# Mutating a nanobody against the sugar isomerase QdtA

The target was an actinomycete protein with a sugar 3,4-ketoisomerase QdtA cupin domain: MAERTFPVHRDDRGELLVVEGDELEFPIRRVFTVVGRAGGAPRGGHRATCTELIVLVCGSATVTLGRAGTPDAVRVLEKPGDSVTIASGDHVDYQLDGAHSVVAVLCDEPYRSPS

The starting design was a 126-residue nanobody: QVQLQESGGGLVQAGGSLRLSCAASGSSVSSYTIGWYRQAPGKEREFVAGIFVTGTTYYADSVKGRFTISRDNAKNTVYLQMNSLKPEDTAVYYCAVKDDSIEFGYIDDEDAYIYWGQGTQVTVSS

The two are predicted to dock like this:
């Protein structure tokens, strides 16, 4: 299950998904989006180096996170606005269900290139 | 850095089973995504199975339901259990470590794998 669902406003012009930065427990320093692919192969597998808030824009996604000494957790994002927060130090992967699925990722640090 | 050594290959009859091992040294397998690839003569190398640090697994359609990837952190080893083997499974099998610094790479993206074993031959006779 998602941890939090951000508001989505719908009318005949479309959908508006809203994340207000002042309502977050961290400053937004980076935003990027991830679009899925046919077949649904999982991606990521990285250790988060900052806070990452993952918000479902459309479609569906499954986020798996792991920590030393704790059973892995699975978060299913099923509707627009569903979200999960990844803490610095967590290992995370996610699987987007098809090419119609999109997540937005909001981070509290800018991208740091691997040396 | 990590070094990988595959073992467990050999000749087996169709319908049989083999377990491949990928023993790591120089670093812990618990810190990396590990993938298995295979290459048959005259063909491109192809993804077989992978396991993320979180334990999430993924399989190529051609092996799904027959092969199982697992990790034993105490032995610093990743396994590929291969059941119901077919002649088309004949190939050199490689294990590889995915580059953890590449954000958002797919588990089956060969270009994301940076350390490769030397391979172990699996031959399935009819």

The site included the target's loop from G39 to G44 and strand residues such as F32, H46, D93 and Y94. The nanobody met it with two loops, CDR2 and CDR3. Numbering is sequential along each chain and follows no antibody scheme.

Nothing here was measured: the structures were computed, and each effect reflects how a model rated the predicted interface. Every variant was built on the best design so far and compared with it.

## G55H

G55H, in CDR2, left predicted affinity essentially unchanged. The glycine had only grazed the target's D72, and histidine found no lasting partner. The mutation was not kept.

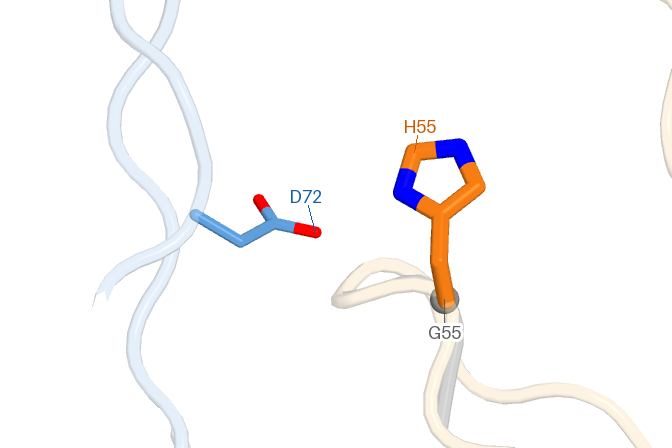
G55H beside the target's D72, with the old side chain gray, the new one orange and target residues blue. The close-ups each come from a single predicted structure, whose polar contacts are dashed; some don't hold up in repeat predictions, and the text doesn't count them.

## F52W and G55Y

With F52W and G55Y, both in CDR2, the nanobody was far less likely to bind, by the model. F52 had rested on the target's P42 through G45 and on D93, but the variant could not be placed with confidence. Tryptophan may have been too bulky there, though the tyrosine could also have contributed. Both were dropped.

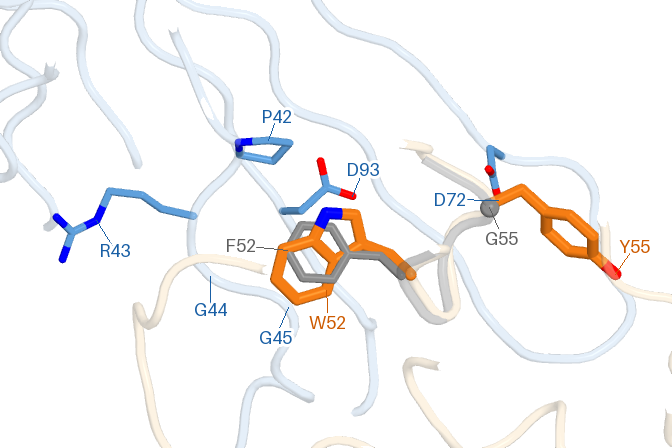
F52W and G55Y with the target's P42 through G45, D72 and D93.

## F104H

Predicted affinity rose with F104H, in CDR3. Phenylalanine had nestled against the target's F32, H46 and Y94, with a backbone hydrogen bond to R43. Histidine preserved all of this and added hydrogen bonds to H46 and Y94, suggesting that this partly polar pocket suits a ring that can also hydrogen-bond. Next door, the binder's E103 traded its salt bridge with the target's R30 for a hydrogen bond to T49. This became the best design so far.

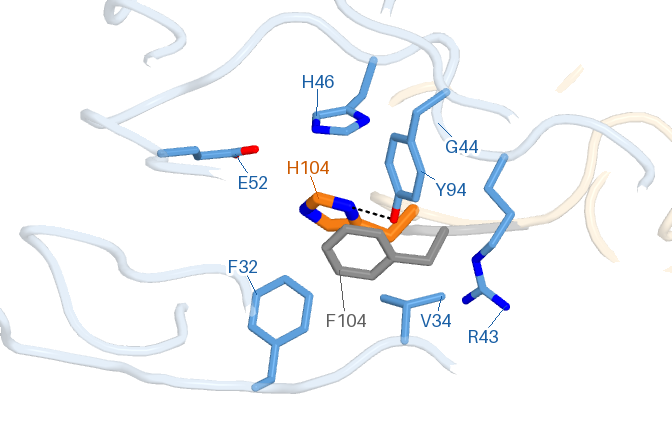
F104H among target residues including F32, H46, E52 and Y94.

## S101A

S101A, in CDR3, was predicted to bind about as well as the best design so far. Alanine settled against the target's P114, which serine had only brushed, but this small nonpolar contact apparently counted for little. Serine stayed.

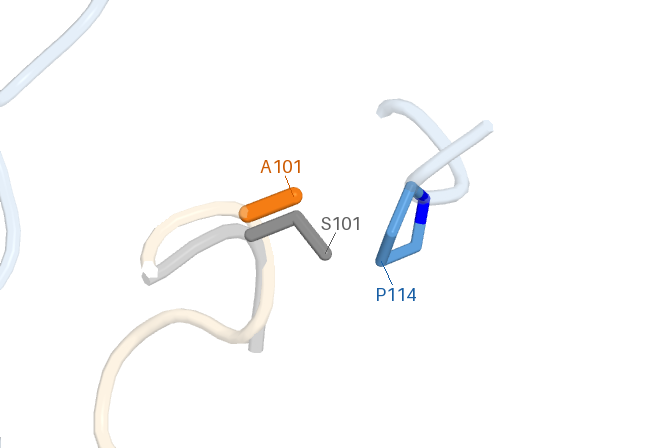
S101A next to the target's P114.

## K98P

The CDR3 mutation K98P made no real difference to predicted affinity. Lysine had hydrogen-bonded to the backbone of the target's G44, whereas proline made no sustained contact. The lysine's bond was perhaps dispensable, or offset by added packing from the binder's T54 and T56. Proline was not adopted.

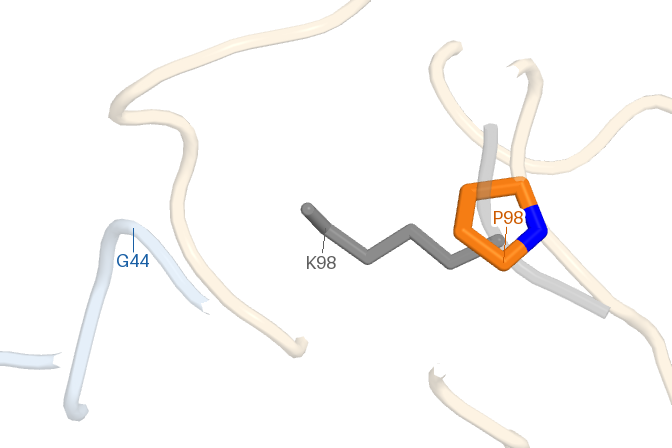
K98P and the target's G44.

## T54Y and G105W

Pairing T54Y in CDR2 with G105W in CDR3 lowered predicted affinity. Tyrosine reached the target's R47 but gave up threonine's hydrogen bond to D93 and its packing on T64. Tryptophan retained the backbone bond to the target's G44 and added nothing, while the binder's H104 lost a hydrogen bond to H46. Either large ring could have been responsible, and neither was kept.

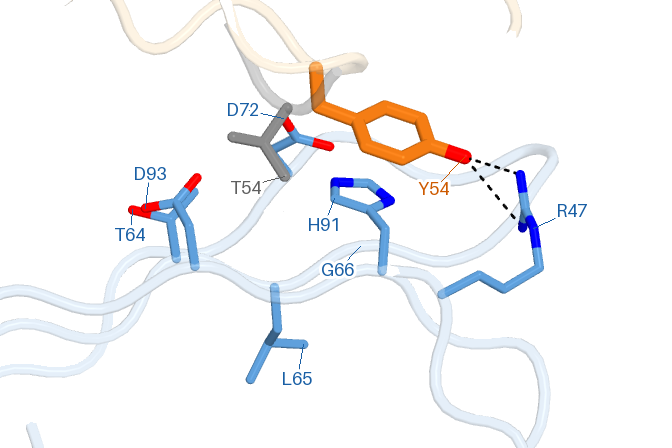
T54Y with target residues including R47, T64, H91 and D93.

## F52K

F52K alone was predicted to bind far more weakly. The model found no convincing arrangement for the complex. A flexible, charged lysine probably could not replace a flat ring lying across the target's P42, G44 and G45, even with the acidic D93 nearby. F52 remained.

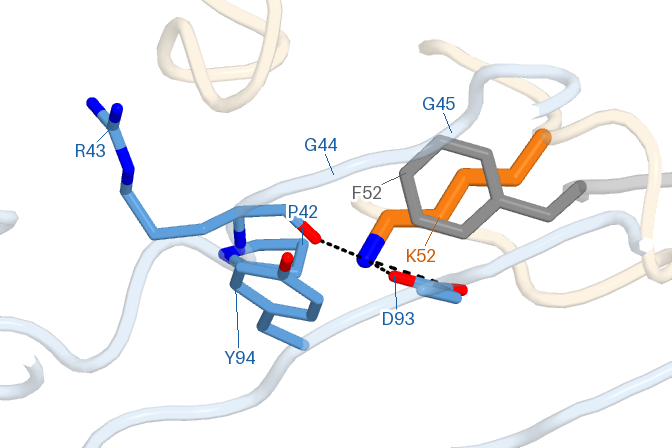
F52K with the target's P42 through G45, D93 and Y94.

## F52V and V53D

By the model, binding became much less likely with F52V and V53D in CDR2. Again there was no reliable placement to inspect. Valine would cover less of the target's loop than phenylalanine, and aspartate would put a charge where the binder's V53 had leaned on the target's H91. Either might explain the result, and both were discarded.

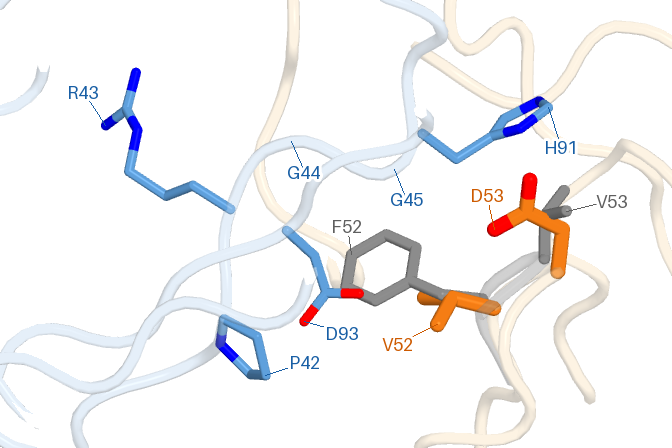
F52V and V53D laid onto the earlier design's pose, with the target's P42 through G45, H91 and D93.

## F52Y and Y58A

Predicted affinity was lower for F52Y with Y58A, also in CDR2. Tyrosine at 52 preserved the ring's packing and added hydrogen bonds to the target's backbone at P42 and R43. Alanine at 58 still touched P42 but lost the packing on A41 and a hydrogen bond to the backbone of G39. Removing that ring is a plausible cause, though F52Y was never tested alone. Neither was carried forward.

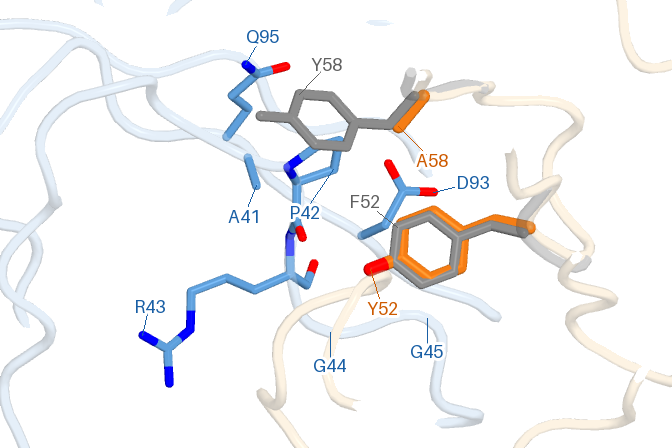
F52Y and Y58A with target residues including A41 through G45 and D93.

## H104L and Y106N

The variant carrying H104L and Y106N in CDR3 was predicted to bind more weakly. Leucine still touched the target's F32 and Y94, but lost contact with H46 and could not hydrogen-bond to Y94. Asparagine reproduced the old tyrosine's contacts with A41 and R43. That points toward position 104 without isolating it. The pair was set aside.

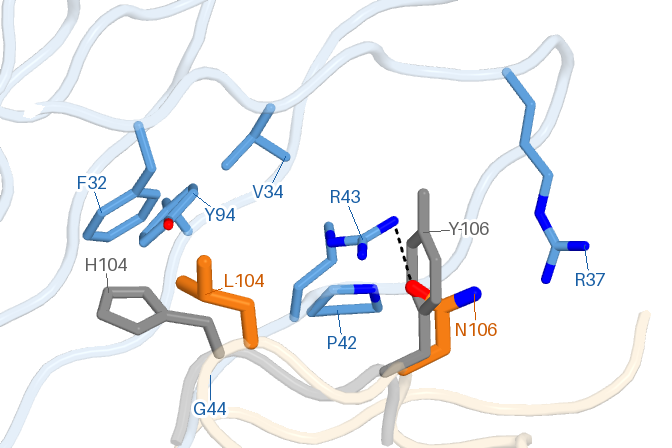
H104L and Y106N with target residues including F32, R43 and Y94.

## T54S and T56R

Together, T54S and T56R in CDR2 raised predicted affinity. Serine held on to the target's T64 and the hydrogen bond to D93, while letting go of H91. At 56, threonine had contacted only D93. Arginine formed a salt bridge with it, hydrogen-bonded to T64 and the backbone of T62, and lay against P42 and Y94.

A long, positive side chain seems well suited to this acidic and polar patch, although the gain belongs to the pair. In CDR3, D100 also gained a backbone bond to the target's R47, and E103 recovered its salt bridge with R30. Both mutations joined F104H in the best design so far.

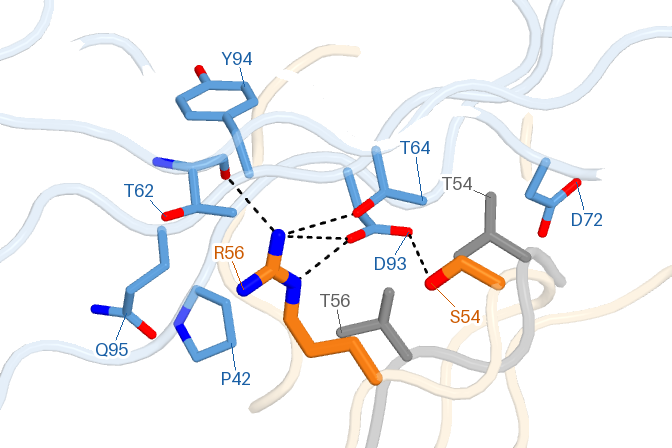
T54S and T56R with target residues including P42, T62, T64, D93 and Y94.

## H104Y and Y106L

Predicted affinity fell sharply with H104Y and Y106L, both in CDR3. H104 had by now been packing on the target's F32, H46, Y94 and V105 and hydrogen-bonding to E52 and Y94, while Y106 had hydrogen-bonded to R43. The variant's position on the target was too uncertain to show what replaced these contacts. Neither mutation was retained.

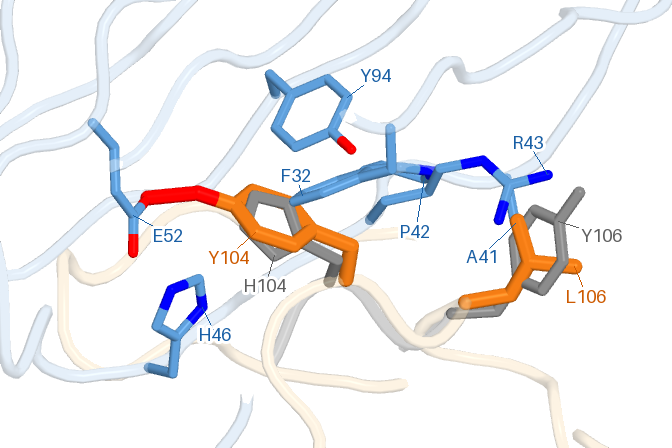
H104Y and Y106L with target residues including F32, R43, H46, E52 and Y94.

## H104Y

On its own, H104Y was also predicted to bind much more weakly. Tyrosine kept the backbone bond to the target's R43 and reached R30, but lost histidine's pocket packing and its bonds to H46, E52 and Y94. Since phenylalanine had fitted here, the extra hydroxyl probably made the side chain too long. Histidine stayed.

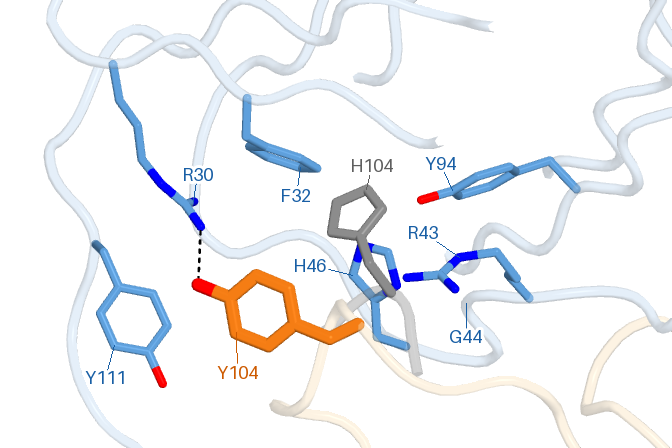
H104Y with target residues including R30, F32, H46 and Y94.

## G105I and Y106E

With G105I and Y106E in CDR3, the nanobody was predicted to bind more tightly. Isoleucine simply maintained the backbone bond to the target's G44. Glutamate packed on A41 and R43 as tyrosine had, but formed a salt bridge with R43 and a hydrogen bond to the backbone of A41. Matching the arginine's charge is the likeliest explanation, though isoleucine may have helped by stiffening the loop. The pair was carried into the best design so far.

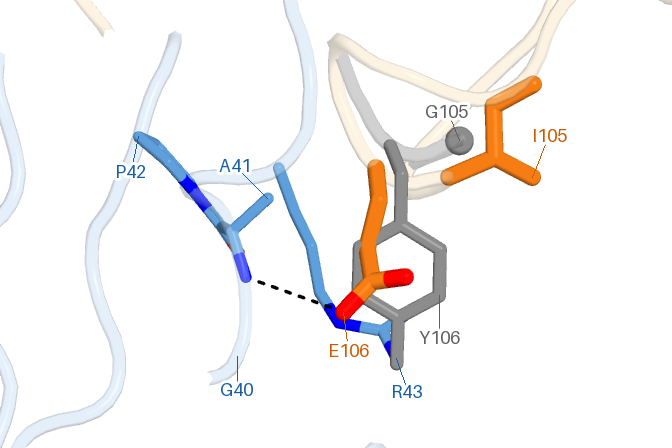
G105I and Y106E with the target's G40 through R43.

## D100T and I107F

D100T and I107F, both in CDR3, made binding far less likely, by the model. Aspartate had held the target's R47 through a salt bridge and a backbone hydrogen bond, and threonine kept neither. Phenylalanine preserved isoleucine's backbone bond to P42. Losing R47 may have been the main cost, but the mutations were not separated. Both were rejected.

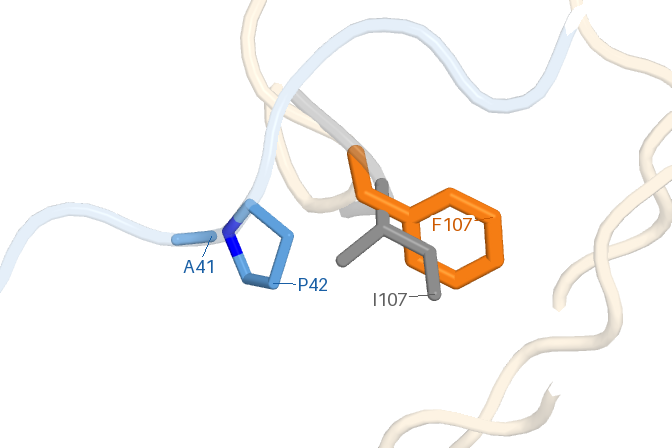
I107F beside the target's A41 and P42.

## The final design

The best design overall carried T54S, T56R, F104H, G105I and Y106E: QVQLQESGGGLVQAGGSLRLSCAASGSSVSSYTIGWYRQAPGKEREFVAGIFVSGRTYYADSVKGRFTISRDNAKNTVYLQMNSLKPEDTAVYYCAVKDDSIEHIEIDDEDAYIYWGQGTQVTVSS

Its interface was modelled with confidence, and its predicted affinity was far higher than that of the starting design.

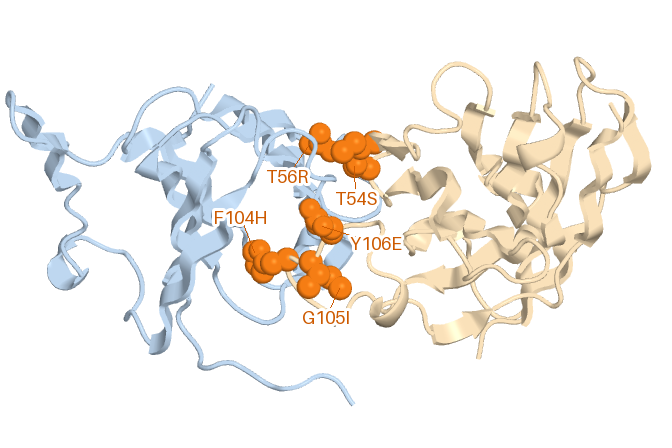
The final complex, with the target pale blue, the binder pale orange and the side chains that differ from the start as orange spheres.

## What this target wants from a binder

The predictions favored two rings on the binder: phenylalanine at 52, lying across the target's loop around P42, and histidine at 104, combining packing with hydrogen bonds among F32, H46, E52 and Y94. Binder positions 105 and 107 held the target's G44 and P42 through their backbones, while Y58 covered A41 and P42.

Around these, the model preferred complementary charges: binder R56 against the target's D93, E106 against R43 and D100 against R47, with a small hydroxyl side chain at 54 also bonding to D93. Evidence for these came from paired mutations, so their individual worth remained uncertain.

The clearest things to avoid were lysine at 52 and tyrosine at 104, each of which sharply lowered predicted affinity alone. Pairs that resized residue 52, put large rings at 54 and 105, or removed Y58, D100 or H104 were also disfavored. Histidine at 55, proline at 98 and alanine at 101 were tolerated but brought no predicted gain.